# Changing a nanobody against an IrrE N-terminal-like domain-containing protein

The target is an IrrE N-terminal-like domain-containing protein from Burkholderiales.

Target sequence: MLKLELIELADLVHPEQLVDAIIQQNPGIELPIPIEELARLAGITKIEPLESVGFEGTLIANAEKSAGAIFYSSRSPRPRQRFTIGHELGHFLLPWHRQTTFNCTAEDIGSRANKDWEIQANQFAAELLIPQKLLKPRLHKFQDPELDHVLTLAEEFGTSVTMTAHRLAEQSDYPCAFVFSKDNQVRYSVKSAHFAEQLCVWKGNSLPAGSPSRQQTSSHDEWHELDSTWWLKERRGGEFPEMVYEQTLCQEDGYKITLLAYE

Starting nanobody, numbered sequentially along the chain: QGQLVESGGGLVQPGGSLRLSCADAGSSFSTSTVAWYRQAPGKERELVARIYPSGRARYADFVKGRFTISRDNAKSTLYLQMNSLKPEDTAMYYCARYVAAGPDGYFYWGQGTRVTVSA

A model of the two together, with the target as the first chain:
């Protein structure tokens, strides 16, 4: 049975502290995280899909934040809906989010958010849906990251592959990076703390010409060994890796996710 | 986005065989990673097998060589050949496709086909 002791949550102003407290109150919590049930326990009395123009999600709450309603886009895939619900729940539970109404666009709910309270709500949602305490043991069991781990975790946590790759990189003890691209152009990348090397490609650059990730092949998802200078900025001294390893997951409409690793 | 339609389930005796099919109406089947999952009554959904565009496959430990996942890109169809079936294989079997409608990536699920293994 889920529980929320709201008094114990009231003074927690940082998303990660708030999530840790929620998970600690529910040590037997099952995956995927029951986001609607947690929202109801927090005081959200209505959670409904809407055909909203211009908004991905909406929170309407009373001044005391003792009751509220969450609305989310009916057109979004289920993992996106779950993230949106978590995002609005973040606005409801985080003390400094004091407005009685939040109308959040698709840009607000995601990596392109530029308002502090939207960034905090995104962090809350990501950490609640993929909690560190549940993620870390799985990463320890997996050891070296591979794309199969991202897909396995995304299904288990009920989250998008992209968000899952971000969380994996944030928590991994291994040097790994994910490069996100469209039509063979880099959109952005994320690196684990142990991926110390600098990438030699960034937003707007083409994928490396020698990389299978750029080529028309059916073998993208296999491991490929490359001279590291295709992906990494060469540097003097130290233990600069000679080889880099890659796997690529191809998506629709020219989107790709490339996992990089070195030893 | 395509729809995933499973077929081939049914009642079979222990030791028997079934071949499951999943038709994918989507235009991106050949470049997508696809998988079979199952859910027994009262249990969580679990991966059975996954196959990548390259043909590389991953199997859950409980499969132990009894099942074979395959794909026919020309027909946009995913298969699961299940041999040496056991009562514990009784479950609803789902086809899943990794799909990115936009940058985020997620799984589409079929409605499932029931497999019952009993004497």
């Amino acid at each position: 049975m889920l529980k929320l002791e709201l008094i114990e949550l009231a003074d927690l102003v940082h998303p990660e502290q708030l999530v840790d407290a929620i998970i600690q109150q529910n040590p037997g919590i099952e995956l995927p995280i029951p986001i609607e049930e947690l929202a109801r326990l927090a005081g959200i009395t209505k959670i409904e899909p809407l055909e909203s123009v211009g908004f991905e999600g909406t929170l309407i709450a009373n001044a005391e934040k003792s009751a509220g309603a969450i609305f989310y886009s009916s057109r979004s895939p289920r993992p996106r809906q779950r993230f949106t619900i978590g995002h609005e729940l973040g606005h409801f539970l985080l003390p400094w989010h004091r407005q009685t109404t939040f109308n959040c666009t698709a840009e607000d709910i995601g990596s392109r958010a530029n308002k502090d309270w939207e960034i905090q709500a995104n962090q809350f949602a990501a950490e609640l849906l993929i909690p560190q305490k549940l993620l870390k043991p799985r990463l320890h069991k997996f050891q070296d990251p591979e794309l199969d781990h991202v897909l396995t975790l995304a299904e288990e946590f009920g989250t998008s592959v992209t968000m899952t790759a971000h969380r994996l990189a944030e928590q991994s003890d291994y040097p790994c990076a994910f490069v996100f691209s469209k039509d063979n152009q880099v959109r952005y990348s994320v690196k684990s703390a142990h991926f110390a090397e600098q990438l030699c490609v960034w937003k707007g650059n083409s994928l490396p010409a020698g990389s299978p990730s750029r080529q028309q092949t059916s073998s993208h998802d296999e491991w490929h060994e490359l001279d590291s200078t295709w992906w990494l900025k060469e540097r003097r001294g130290g233990e600069f890796p000679e080889m880099v390893y890659e796997q690529t997951l191809c998506q629709e409409d020219g989107y790709k996710i490339t996992l990089l690793a070195y030893e | 986005q395509g729809q995933l339609v499973e077929s081939g389930g049914g009642l079979v005796q222990p030791g028997g065989s079934l071949r499951l099919s999943c038709a994918d109406a989507g235009s991106s089947f050949s470049t997508s990673t696809v998988a079979w999952y199952r859910q027994a009554p009262g249990k969580e959904r679990e991966l059975v097998a996954r196959i990548y565009p390259s043909g590389r496959a991953r199997y859950a430990d409980f499969v132990k060589g009894r099942f074979t996942i395959s794909r026919d890109n020309a027909k946009s169809t995913l298969y699961l050949q299940m041999n040496s079936l056991k009562p514990e294989d009784t479950a609803m079997y789902y086809c899943a496709r990794y799909v990115a409608a936009g940058p985020d990536g997620y799984f589409y699920w079929g409605q499932g086909t029931r497999v019952t293994v009993s004497a």

All structures and binding effects described here are predicted by computation, and none has been measured in a laboratory.

## 1. Tyr98→Trp

Tyr98→Trp, in the binder's CDR3 loop, is predicted to diminish binding greatly. Tyr98 rests against the target's Leu151. The larger indole may not fit these surroundings, but the variant yields no reliable bound structure to confirm this. The parent sequence stays.

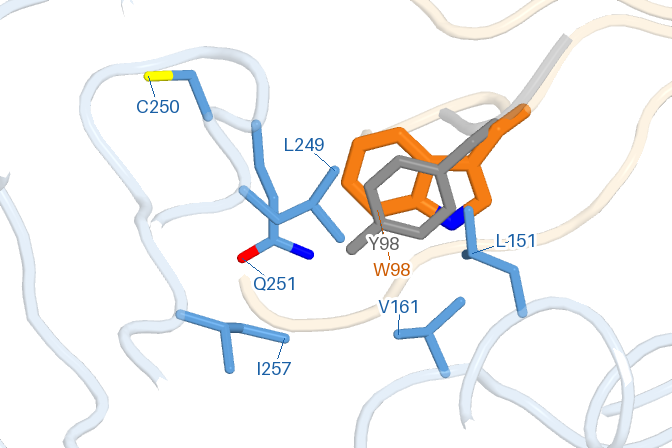
Tyr98→Trp near target Leu151, Val161 and Gln251, with the old side chain gray, the new one orange and target residues blue. Only one of the repeated predictions is pictured each time, with dashes for its possible hydrogen bonds; some don't hold up in repeat predictions, and the text doesn't count them.

## 2. Thr31→Ser and Phe107→Leu

Together, Thr31→Ser in CDR1 and Phe107→Leu in CDR3 are expected to reduce affinity, and neither is kept. Either residue at 31 only grazes target Cys250. Phe107 covers Leu151, Ala154 and Glu155 on a target helix, whereas leucine reaches only Glu155, and binder Arg45 loses its salt bridge to that glutamate. Poorer coverage of the helix is a plausible cause.

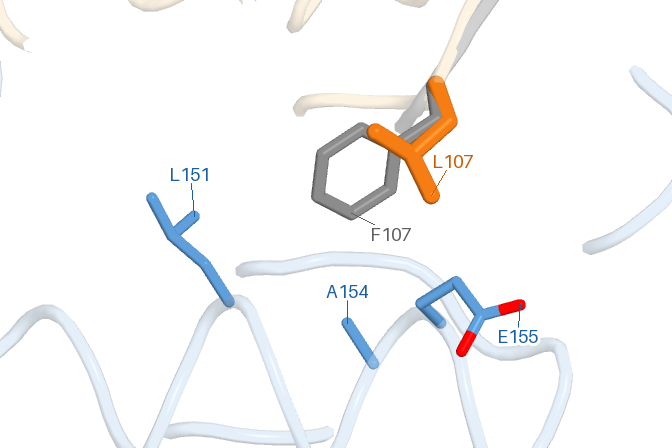
Phe107→Leu beside target Leu151, Ala154 and Glu155.

## 3. Pro103→Gln

The CDR3 change Pro103→Gln is predicted to be harmless, with no clear gain. Glutamine still touches target Tyr255 and trades a backbone hydrogen bond to Thr162 for a hydrogen bond to Arg187. The exchange appears roughly even, and proline stays.

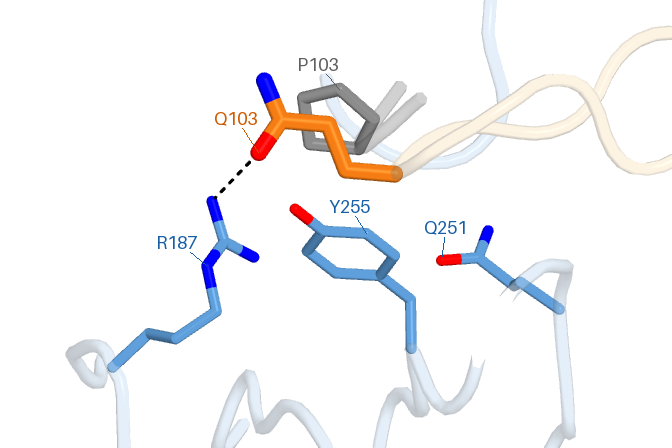
Pro103→Gln with target Arg187, Gln251 and Tyr255.

## 4. Tyr52→Gln

In CDR2, Tyr52→Gln is expected to reduce affinity sharply and is dropped. Tyrosine hydrogen-bonds to target Asp148 while lying against Leu151 and Asp221. The variant cannot be placed reliably, but glutamine, though able to hydrogen-bond, probably cannot replace the ring's broad surface.

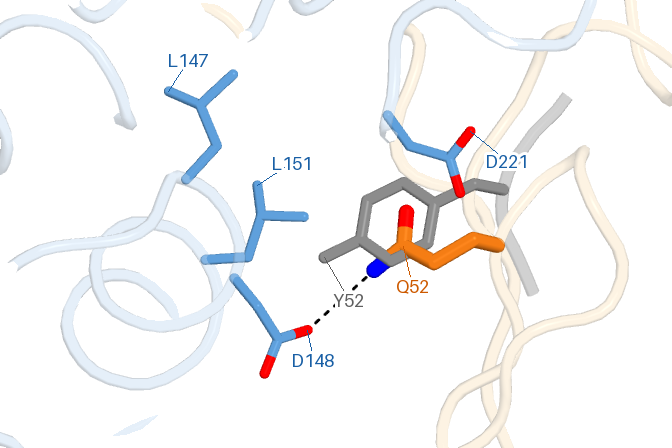
Tyr52→Gln among target Asp148, Leu151 and Asp221.

## 5. Tyr52→His and Phe107→Tyr

Pairing Tyr52→His with Phe107→Tyr is predicted to be very harmful, so the parent sequence stands. Both original rings touch target Leu151, and simply remaining aromatic seems insufficient. With no trustworthy model of the complex, the blame cannot be divided.

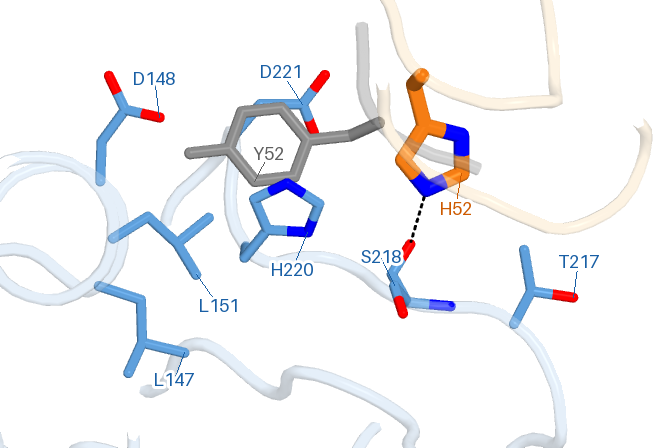
Tyr52→His near target Asp148, Leu151, His220 and Asp221.

## 6. Arg58→Lys

Arg58→Lys in CDR2 is predicted to boost binding and enters the parent sequence. Arginine forms salt bridges with target Glu146 and Asp148, while lysine keeps the Glu146 bridge and still touches Asp148. A positive charge suits this acidic patch, but the contacts do not explain why lysine does better.

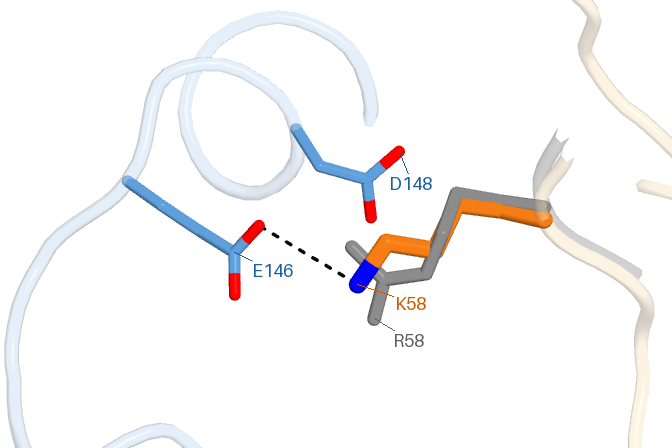
Arg58→Lys facing target Glu146 and Asp148.

## 7. Tyr98→Trp

Repeated with Lys58 in place, Tyr98→Trp is expected to reduce affinity greatly and is not kept. In the current parent sequence, Tyr98 contacts target Leu151, Val161 and Leu249 and hydrogen-bonds to Gln251. Tryptophan retains only Leu151 and Val161. Binder Thr33, Arg50 and Tyr52 also leave Leu151, suggesting that the extra bulk displaces the nanobody in this setting.

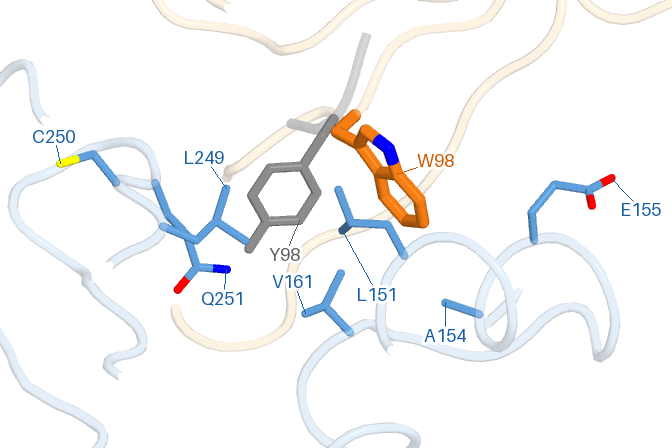
Tyr98→Trp amid target Leu151, Val161, Leu249 and Gln251.

## 8. Gly105→Leu

Gly105→Leu in CDR3 leaves predicted affinity about the same, and glycine stays. Leucine preserves the backbone hydrogen bond to target Val161 and adds packing against Val161, Leu249 and Gln251. However, binder Pro103 and Asp104 lose backbone hydrogen bonds to target Thr162 and Val161 respectively, which may cancel the gain.

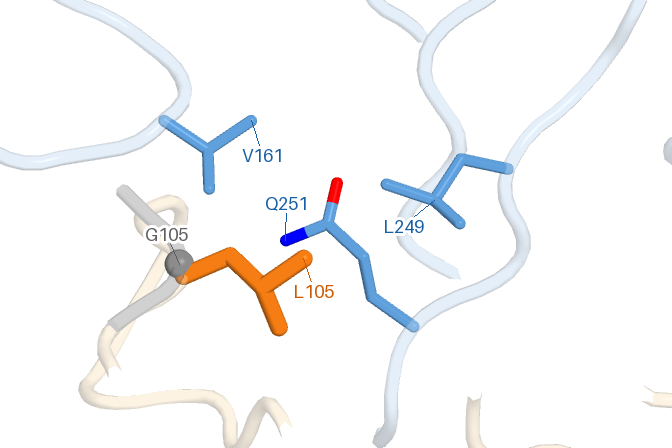
Gly105→Leu next to target Val161, Leu249 and Gln251.

## 9. Tyr98→Trp, Ala100→Arg and Phe107→Leu

Combining Tyr98→Trp, Ala100→Arg and Phe107→Leu is expected to enhance affinity, and this variant becomes the parent sequence. Ala100 merely touches target Gln251 and Glu252. Arg100 hydrogen-bonds to both and reaches Tyr255, despite approaching the target's positive Arg187.

Trp98 now covers target Leu151, Ala154 and Val161, while Leu107 withdraws from Leu151 and Ala154. The smaller leucine may make room for the indole, which would explain why tryptophan is tolerated here. No single change can be credited, though.

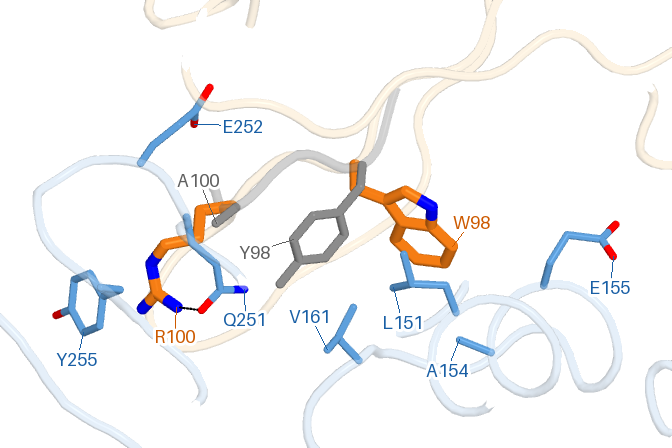
Tyr98→Trp and Ala100→Arg with target Leu151, Ala154, Gln251 and Tyr255.

## 10. Arg50→Lys and Arg100→Ser

Arg50→Lys in CDR2 with Arg100→Ser is predicted to diminish binding severely, so both arginines remain. Lys50 keeps the salt bridge to target Asp148 but loses Leu151. Ser100 holds target Glu252 through the backbone and gives up Gln251 and Tyr255. Shorter reach at either position could be responsible.

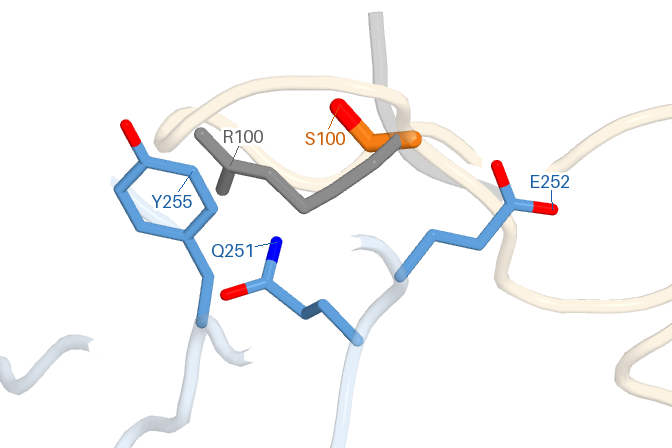
Arg100→Ser beside target Gln251, Glu252 and Tyr255.

## 11. Ser28→Asp and Ala101→Val

The variant carrying Ser28→Asp in CDR1 and Ala101→Val in CDR3 is predicted to be very harmful and is discarded. Valine touches target Pro77 as alanine does. Aspartate, unlike serine, puts a negative charge beside target Glu252, making repulsion the likelier explanation.

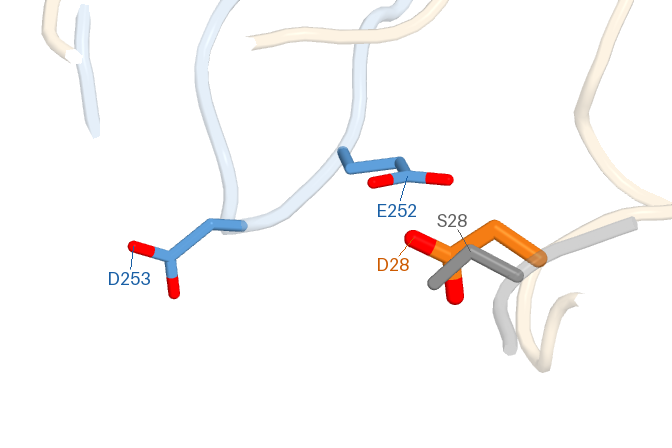
Ser28→Asp near target Glu252 and Asp253.

## 12. Ser28→Gly and Gly105→Leu

Ser28→Gly plus Gly105→Leu is predicted to boost binding greatly, and both join the parent sequence. Gly28 largely relinquishes target Glu252, while binder Arg100 gains a hydrogen bond to that residue's backbone. Leu105 again fills space against target Val161, Leu249 and Gln251, and binder Tyr52 now reaches Leu249.

Since Leu105 alone is neutral in variant 8, the gain presumably involves Gly28, the remodelled CDR3 around the leucine, or both.

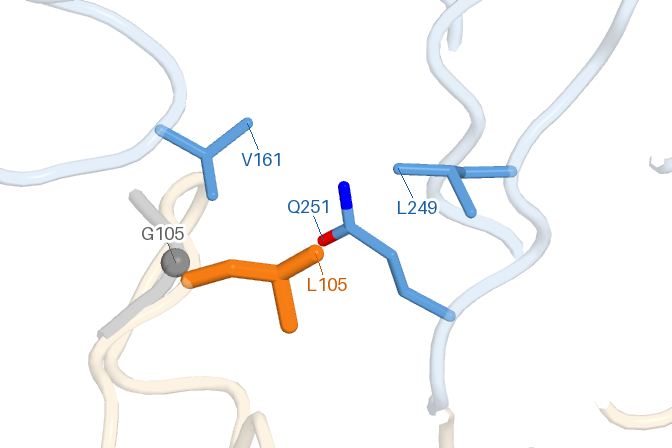
Gly105→Leu against target Val161, Leu249 and Gln251.

## 13. Pro53→Thr and Arg100→Ala

Introducing Pro53→Thr in CDR2 with Arg100→Ala is expected to reduce affinity steeply, and neither is adopted. Position 53 has little target contact either way. Arg100 by now lies along target Gln251, Glu252 and Tyr255 and forms a salt bridge with Asp253. Alanine touches only Glu252, which probably explains much of the loss.

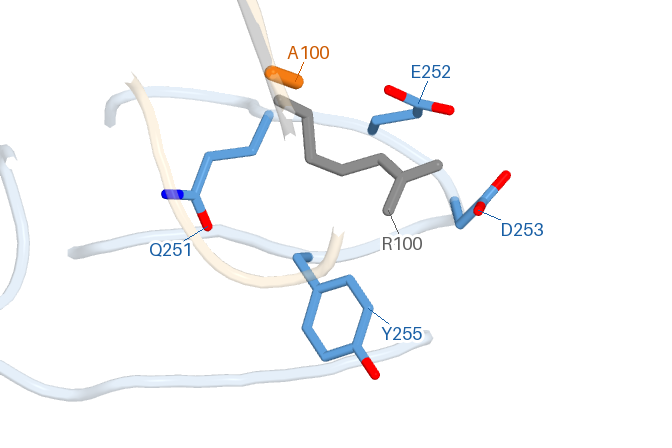
Arg100→Ala with target Gln251, Glu252, Asp253 and Tyr255.

## 14. Trp98→Leu, Pro103→Ala and Tyr106→Trp

The CDR3 changes Trp98→Leu, Pro103→Ala and Tyr106→Trp are together predicted to be highly harmful and are rejected. Leu98 exchanges target Ala154 and Val161 for Leu249, and Ala103 only brushes target Tyr255, where proline sits closely. Trp106 keeps tyrosine's target partners, Pro77, Pro79, Arg80 and Ser160, so suspicion falls more on the two shrunken side chains.

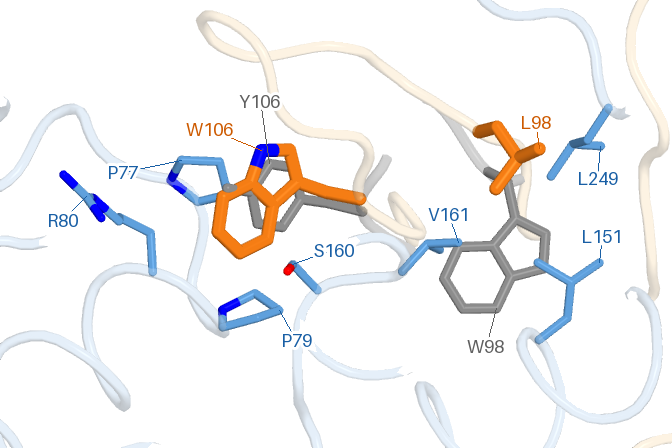
Tyr106→Trp and Trp98→Leu near target Pro77, Pro79, Leu151 and Val161.

## 15. Arg56→His, Tyr106→Ile and Tyr108→Leu

As a group, Arg56→His, Tyr106→Ile and Tyr108→Leu are predicted to diminish binding greatly, leaving the parent sequence unchanged. In CDR2, His56 hydrogen-bonds to target Asp221 but lacks arginine's salt bridge. Ile106 loses target Arg80, and Leu108 loses a marginal contact with Pro77. The losses at 56 and 106 look the most costly.

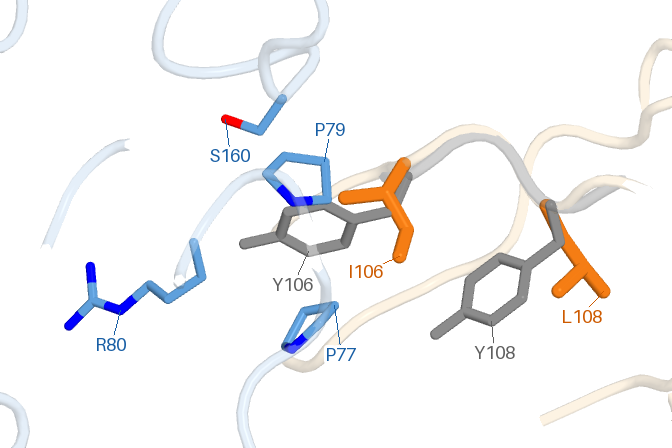
Tyr106→Ile and Tyr108→Leu with target Pro77, Pro79, Arg80 and Ser160.

## 16. Arg100→Asn and Tyr106→Leu

Arg100→Asn alongside Tyr106→Leu is expected to reduce affinity sharply, and both are dropped. Asparagine keeps the hydrogen bond to target Glu252's backbone but loses Asp253 and Tyr255. Leu106 still meets target Pro77 and Pro79 but misses Arg80 and Ser160. Both replacements seem too short to span their sites.

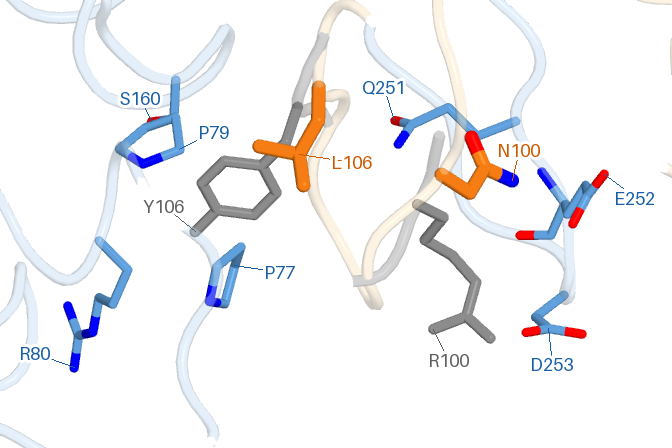
Arg100→Asn and Tyr106→Leu near target Pro77, Arg80, Glu252 and Asp253.

## 17. Arg50→Lys, Leu105→Glu and Tyr108→Glu

The combination of Arg50→Lys, Leu105→Glu and Tyr108→Glu is predicted to be very harmful and is not kept. No dependable complex emerges. Glu105 would press a charge against the target's nonpolar Val161 and Leu249, a likely penalty, although the other changes may contribute.

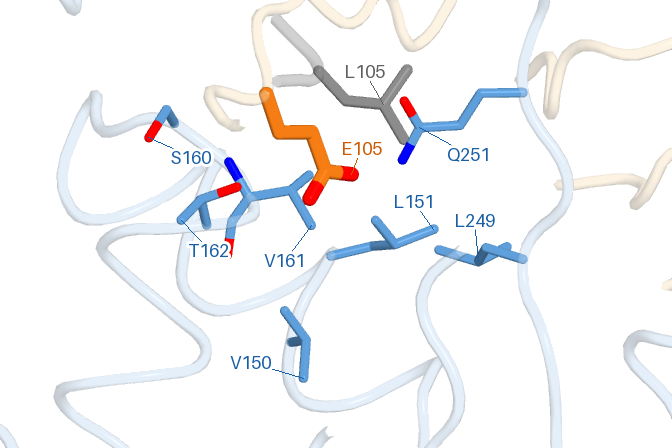
Leu105→Glu, overlaid on the parent sequence's pose, near target Val161, Leu249 and Gln251.

## What the predictions favor

The best design is variant 12, which is expected to bind far better than the start. It carries Ser28→Gly, Arg58→Lys, Tyr98→Trp, Ala100→Arg, Gly105→Leu and Phe107→Leu.

Final sequence: QGQLVESGGGLVQPGGSLRLSCADAGSGFSTSTVAWYRQAPGKERELVARIYPSGRAKYADFVKGRFTISRDNAKSTLYLQMNSLKPEDTAMYYCARWVRAGPDLYLYWGQGTRVTVSA

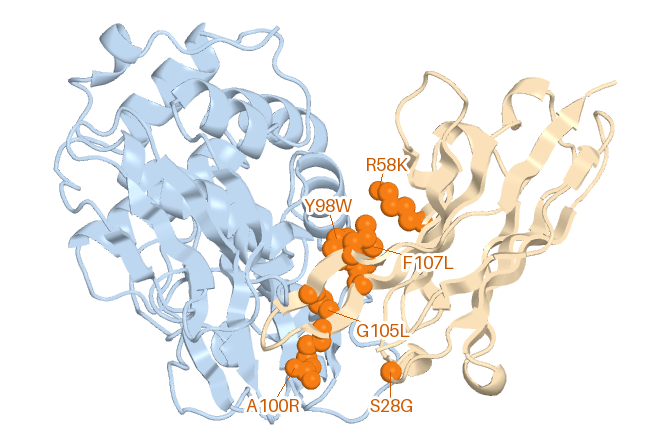
The final complex, with the target pale blue, the binder pale orange and side chains that differ from the start as orange spheres.

The predictions favor close packing over the target's hydrophobic Leu151, Ala154, Val161 and Leu249, supplied by binder Thr33, Arg50, Tyr52, Trp98 and Leu105. Context matters: Trp98 is favored only alongside Arg100 and Leu107, and Leu105 appears in a gain only with those and Gly28.

Around this center, the acidic surface favors positive charges and hydrogen-bond donors. Binder Arg50, Tyr52 and Lys58 meet target Asp148, binder Ser54 and Arg56 meet Asp221, and the long Arg100 reaches Asp253. An aromatic ring at binder position 106 spans target Pro77, Pro79, Arg80 and Ser160.

The predictions argue against replacing Tyr52 and, less directly, against shortening residues 50, 56, 100 or 106 or placing acids at 28 or 105. Above all, they favor keeping target Leu151 covered, since binder Thr33 and Tyr52 slip from it toward target His220 in many of the poorest variants.